# Swapping side chains in a minibinder for 5-hydroxyisourate hydrolase

The target is 5-hydroxyisourate hydrolase from Braconidae.

Target sequence: MNKPHISTHILDTSLGNPVPDVSIKLYKYYKTTWSFISESKTLSNGRCEDLLQVANETLTADRYKLVFEVKKYFDSTNTNSLYPEIDVIIEIKNADQNYHLPLLLNPYGYSTYRGS

Starting binder: GFEDLSPASQRQIRNHLRIVEIELRDGINDRDLEFFIALLVAHFPPDEVEPQREFLAGAEQVVRRIRQ

Predicted structure:
């Protein structure tokens, strides 16, 4: 039985490829601060399938922050980018669901949304 | 059409279509696919309607090829 989880998929829309080896830090809001939960890296296909599993944490109905550390990726391709990192804050109200949050990335813009 | 677009626009369309193919092969459902394609259109320069149209036409062909 699959546990509820948070997943992501990073795709570079300017080059047309997935984005591997990007560090993603997950935080949970607790008592007015962001508490660190986990750090994961995207695989060769640009995916990170369960940000909670690496820390043996359970999804809760809380406010979470994903920090995509994209600077190293852009540096590796000698690309000037506006973004050293990208922060995405979400509020999970139903902890019995999966939350898939793709990141569509280019050097000067990004989009994210809740996928399936 | 596509052949009249700049090399940069042609390259961008090809890159966006590769991304569409990746998501289709990964099993994206129809609702998410429509939204995903709309987001890719927004990643073109905002005043360039012709490249957006050529991308959309290409995306339709990729969807038909893979979903059949």

Every structure and outcome here comes from computational prediction, with nothing measured in an assay.

## Ile19His

Problem: In the binder's first helix, Ile19 rests against the target's Leu11, Gly16 and Asn17. What does histidine do here?

Solution: The design scores far below its parent, the best sequence so far, and cannot be placed reliably on the target. A polar ring may be a poor match for hydrophobic Leu11.

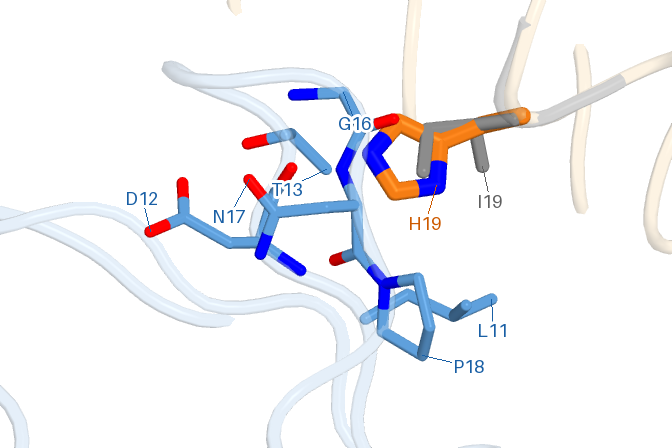
Ile19His overlaid on the parent's pose near target Leu11, Gly16 and Asn17, with the old side chain gray, the new one orange and target residues blue. Here and below, any dashes link polar atoms that lie close in one sampled model; the text follows the consensus of the predictions, so the two can differ.

## Ile19Phe

Problem: How does phenylalanine fare in Ile19's place against target Leu11, Gly16 and Asn17?

Solution: The swap is predicted to be harmful. Again, no dependable binding arrangement emerges. Since phenylalanine is hydrophobic too, the trouble is probably its size or flat shape.

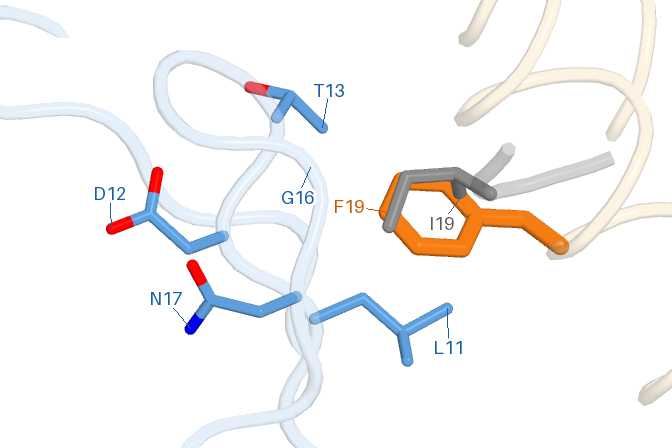
Ile19Phe beside target Leu11, Gly16 and Asn17.

## Ile19Asn

Problem: What if a small amide takes over from Ile19 beside target Leu11, Gly16 and Asn17?

Solution: This design is predicted to bind more weakly. Asn19 still touches Leu11 and Gly16 and hydrogen-bonds to the target backbone at Asp12 and Asn17, while binder Phe36 loses target Tyr113. The new bonds may not repay the cost of taking an amide out of water.

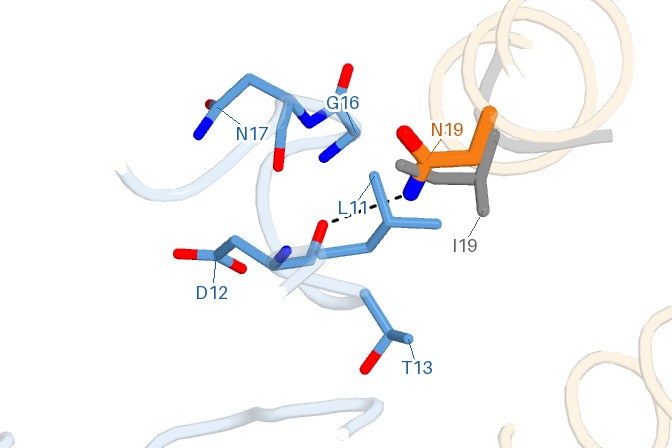
Ile19Asn with target Leu11, Asp12, Gly16 and Asn17.

## Ile22Val

Problem: Ile22, in the binder's first helix, only grazes target His9, Leu11, Gly16 and Pro18. Does removing one carbon matter?

Solution: The swap is predicted to diminish binding. Val22 makes no lasting contact with the target, suggesting that even isoleucine's light touch fills useful space.

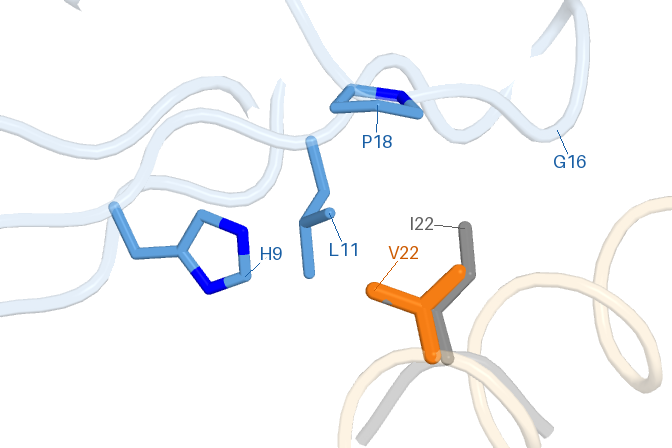
Ile22Val near target His9, Leu11, Gly16 and Pro18.

## Glu23Asp + Phe35Asp

Problem: Binder Glu23 hydrogen-bonds to target His9 and touches Leu11, while Phe35, in the binder's second helix, leans on target Tyr113. What happens with aspartate at both positions?

Solution: The pair scores below the parent, and its placement on the target is uncertain. Shorter reach at 23 or charge replacing a ring at 35 could be responsible, but this design cannot separate them.

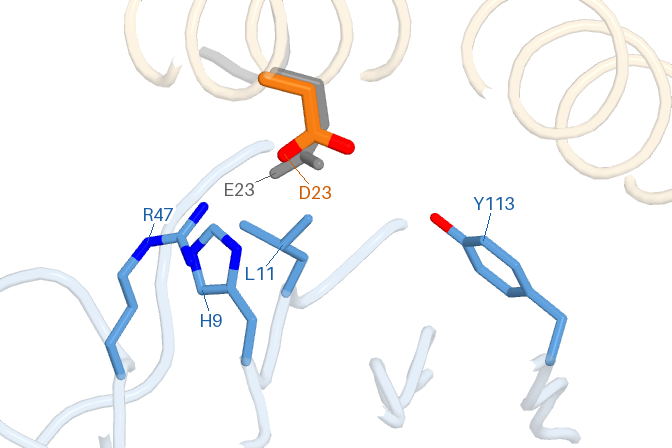
Glu23Asp with target His9, Leu11, Arg47 and Tyr113.

## His43Glu

Problem: His43, in the binder's second helix, touches target Thr13 and hydrogen-bonds to Ser111. How does glutamate compare?

Solution: The design is predicted to bind much more tightly and becomes the parent. Glu43 stays against Thr13 and hydrogen-bonds to it and to target Asn106, although binder Phe36 loses target Tyr113. A flexible carboxylate may accept hydrogen bonds here more readily than a rigid ring.

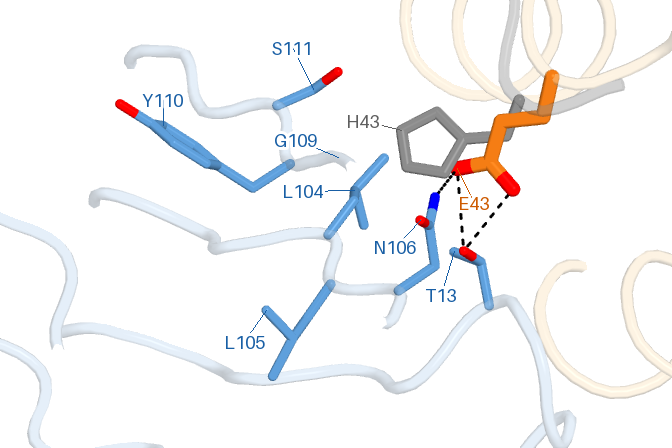
His43Glu among target Thr13, Asn106 and Ser111.

## Phe36Leu

Problem: Phe36, midway along the binder's second helix, now contacts target Leu11 and Leu104. What does leucine change?

Solution: The swap is predicted to be helpful and is carried forward. Leu36 keeps only Leu104, while binder Arg18 gains contact with target Gly16. A smaller side chain may let the helices settle more comfortably.

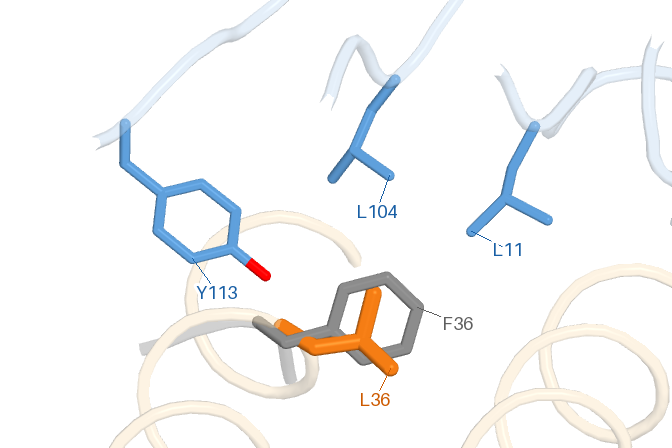
Phe36Leu beside target Leu11, Leu104 and Tyr113.

## His16Tyr

Problem: His16, in the binder's first helix, lies against target Thr13. What happens with tyrosine's larger ring?

Solution: Binding is predicted to weaken. Tyr16 still touches Thr13, but binder Leu40 and Glu43 both lose contact with it, including Glu43's hydrogen bond. Tyrosine probably crowds its neighbors away from their shared partner.

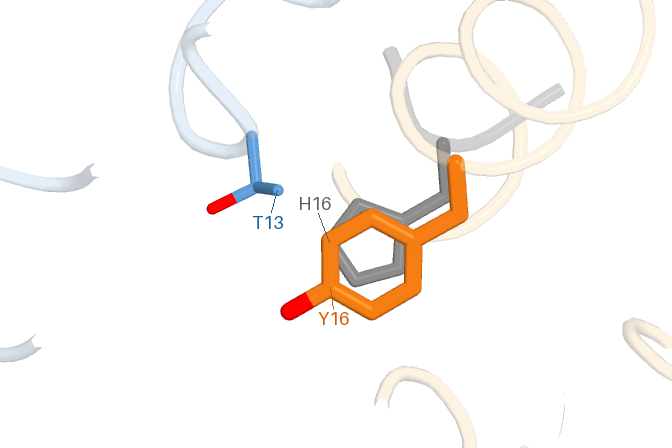
His16Tyr next to target Thr13.

## Glu43Thr

Problem: Binder Glu43 sits against target Thr13 and hydrogen-bonds to it. How does another polar residue, threonine, perform?

Solution: The swap is predicted to be very harmful. Thr43 has no consistent partner on the target. Its hydroxyl can form hydrogen bonds, but the side chain is probably too short to deliver it.

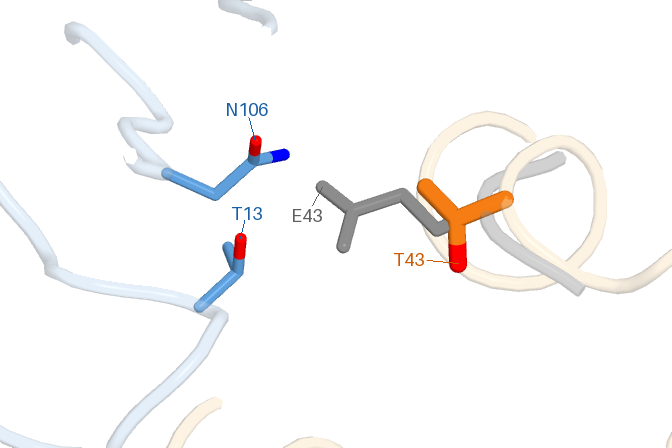
Glu43Thr near target Thr13 and Asn106.

## Ile19Val

Problem: Binder Ile19 currently touches target Leu11 and Gly16. What does trimming it to valine do?

Solution: The change is predicted to be harmless, with no clear gain, so the parent keeps isoleucine. Val19 holds both contacts and adds target Thr13, while binder Asn15 settles against target Ser14. Valine's similar branched, nonpolar shape likely explains the tolerance.

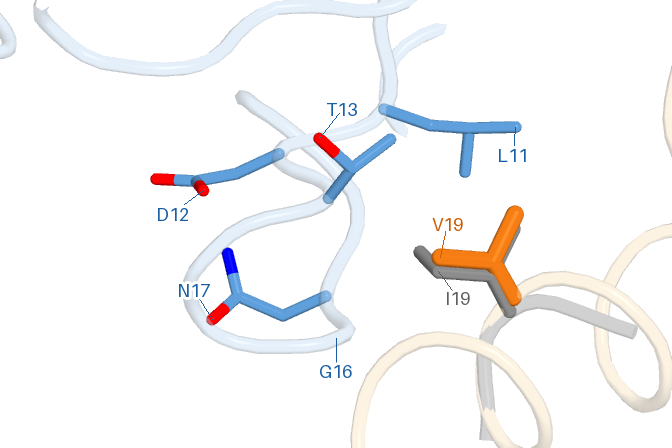
Ile19Val with target Leu11, Thr13 and Gly16.

## Leu36Tyr

Problem: Binder Leu36 rests on target Leu104. How does tyrosine fare in this spot?

Solution: It scores below the parent, even though Tyr36 reaches target Leu11, Pro102, Leu104 and Tyr113. The contacts alone do not explain this. With phenylalanine also trailing leucine, aromatic bulk may compromise the surrounding fit.

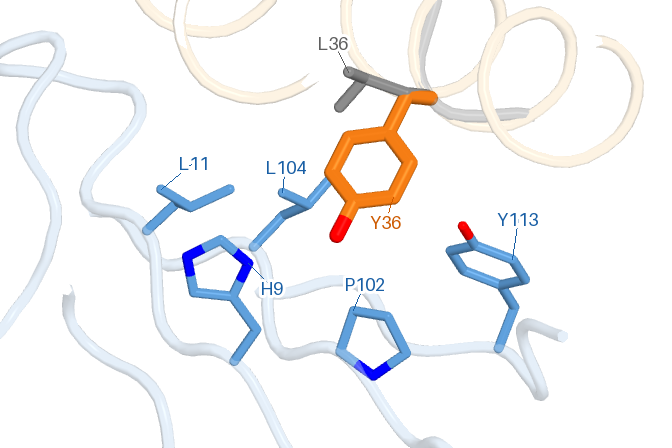
Leu36Tyr among target Leu11, Pro102, Leu104 and Tyr113.

## Asp26Glu

Problem: Asp26, in the binder's first helix, forms a salt bridge with target Arg47. Does a longer acid make a difference?

Solution: The design scores about level with the parent, which stays unchanged. Glu26 makes the same bridge, perhaps because flexible arginine can accommodate either length.

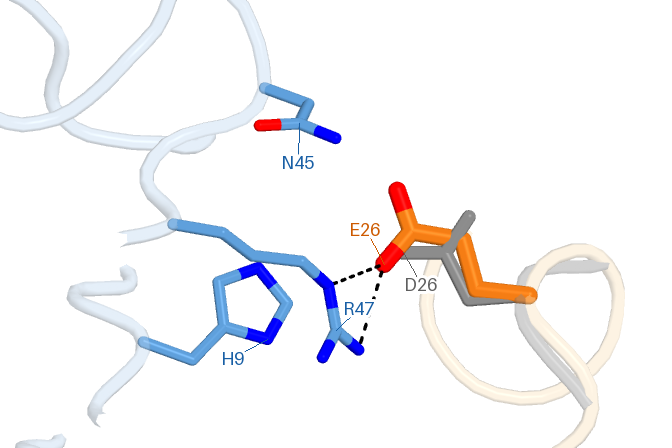
Asp26Glu near target His9, Asn45 and Arg47.

## Asn15Ala + Arg18Lys

Problem: In the binder's first helix, Asn15 hydrogen-bonds to target Ser14's backbone and touches Leu15 and Gly16. Binder Arg18 bonds to Leu15's backbone and also touches Gly16. What do alanine and lysine do together?

Solution: They are predicted to boost binding, and both join the parent. Ala15 retains only Leu15, while Lys18 reproduces arginine's contacts. Alanine's preference for helices could contribute, but neither swap is tested alone, so neither can claim the credit.

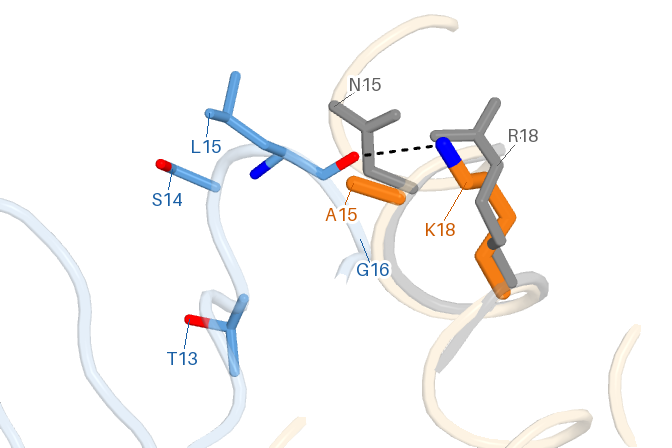
Asn15Ala + Arg18Lys beside target Ser14, Leu15 and Gly16.

## Asp32Arg + Phe35Leu

Problem: In the binder's second helix, Asp32 touches target Gly115 and hydrogen-bonds to Ser116's backbone and side chain. Binder Phe35 meets target Tyr113. What follows from reversing the charge and replacing the ring with leucine?

Solution: The design is predicted to bind more weakly. Arg32 touches target Arg114 and Gly115 and bonds to Arg114's backbone, while Leu35 keeps Tyr113. The bonds to Ser116 disappear, including one from binder loop residue Asn29. That loss is a plausible cause, though leucine may share the blame.

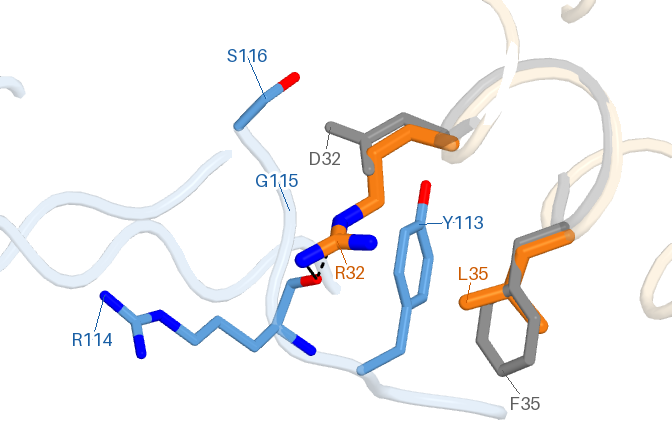
Asp32Arg + Phe35Leu with target Tyr113, Arg114, Gly115 and Ser116.

## Ile19Val beside Ala15 and Lys18

Problem: Binder Ile19 still contacts target Leu11 and Gly16, but its helix neighbors have changed. How does valine do now?

Solution: It is again predicted to be harmless, and isoleucine stays. Val19 touches target Leu11, Thr13 and Gly16 as before, suggesting that the neighboring swaps leave this site's preferences intact.

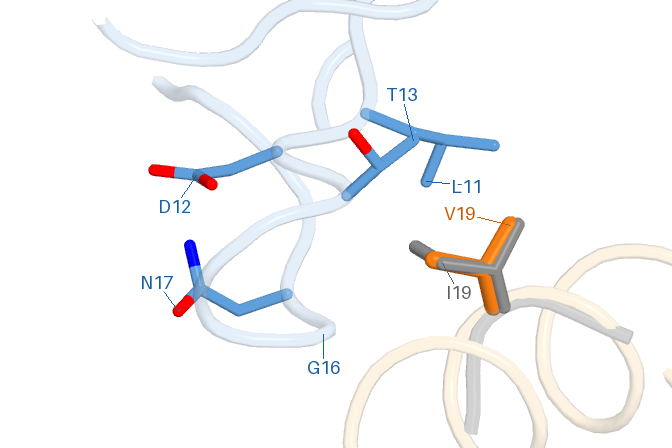
Ile19Val against target Leu11, Thr13 and Gly16.

## Phe35Ile

Problem: Binder Phe35 lies against target Tyr113. What happens when isoleucine replaces it?

Solution: The design scores above the parent and takes its place. Ile35 meets the same tyrosine, so the contacts offer no clear explanation. A compact hydrophobic side chain may simply fit the ring more snugly.

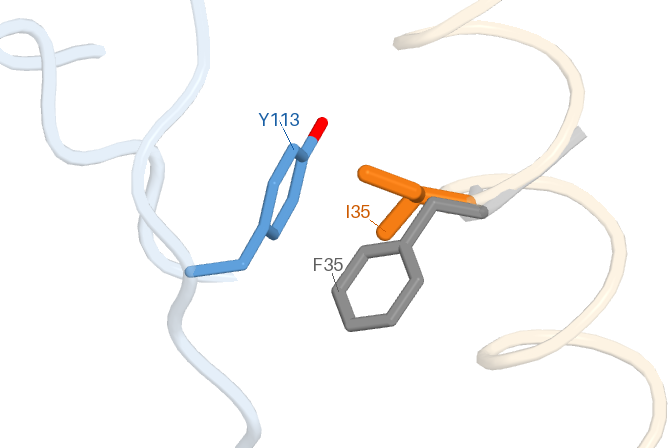
Phe35Ile next to target Tyr113.

## Ile19Tyr

Problem: How does tyrosine fare where binder Ile19 meets target Leu11 and Gly16?

Solution: It is predicted to diminish binding sharply. Tyr19 keeps Leu11 but loses Gly16. Binder Glu23 also loses Leu11, although binder Asp32 gains target Tyr113. As with histidine and phenylalanine, a ring seems to fit poorly this close to the target backbone.

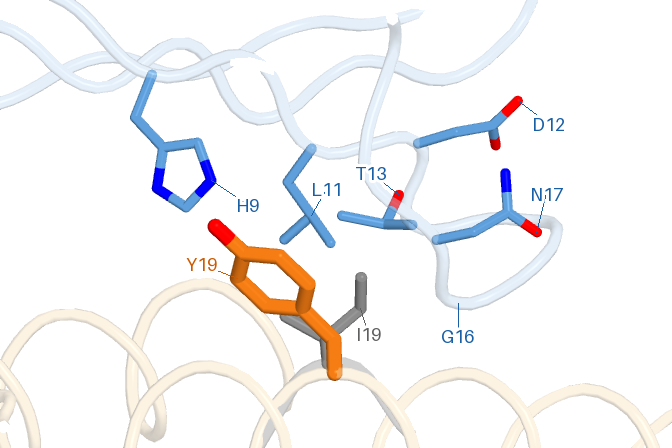
Ile19Tyr near target His9, Leu11 and Gly16.

## The resulting binder

The best design carries Asn15Ala + Arg18Lys + Phe35Ile + Phe36Leu + His43Glu. It scores far above the starting binder, and its interface is modelled with confidence.

Final binder: GFEDLSPASQRQIRAHLKIVEIELRDGINDRDLEILIALLVAEFPPDEVEPQREFLAGAEQVVRRIRQ

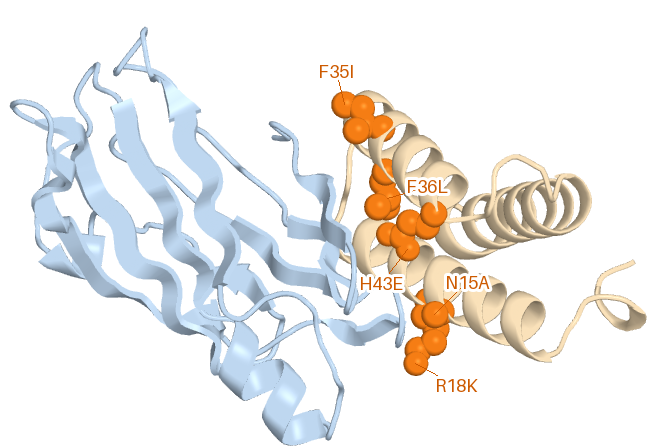
The whole final complex, with the target pale blue, the binder pale orange and side chains that differ from the start as orange spheres.

## What this target wants

The predictions favor branched, nonpolar side chains at the center of the interface: isoleucine or valine at binder position 19 against target Leu11 and Gly16, isoleucine at 35 against target Tyr113, and leucine at 36 against target Leu104. Binder position 22 does better with isoleucine than valine, despite its faint contact.

Around that center, they favor polar groups with enough reach, notably glutamate at 43 for target Thr13, and accept either acid at 26 for target Arg47. The best design also keeps hydrogen bonds from binder Glu23 to target His9, and from binder Asn29 and Asp32 to target Ser116, though their individual worth is untested. Binder Ala15 and Lys18 are favored as a pair beside target Leu15.

On the binder, the predictions argue against rings or asparagine at 19, aromatic residues at 36, tyrosine at 16 and threonine at 43. A side chain that touches more of this target does not necessarily improve predicted binding; fitting alongside its neighbors appears to matter more.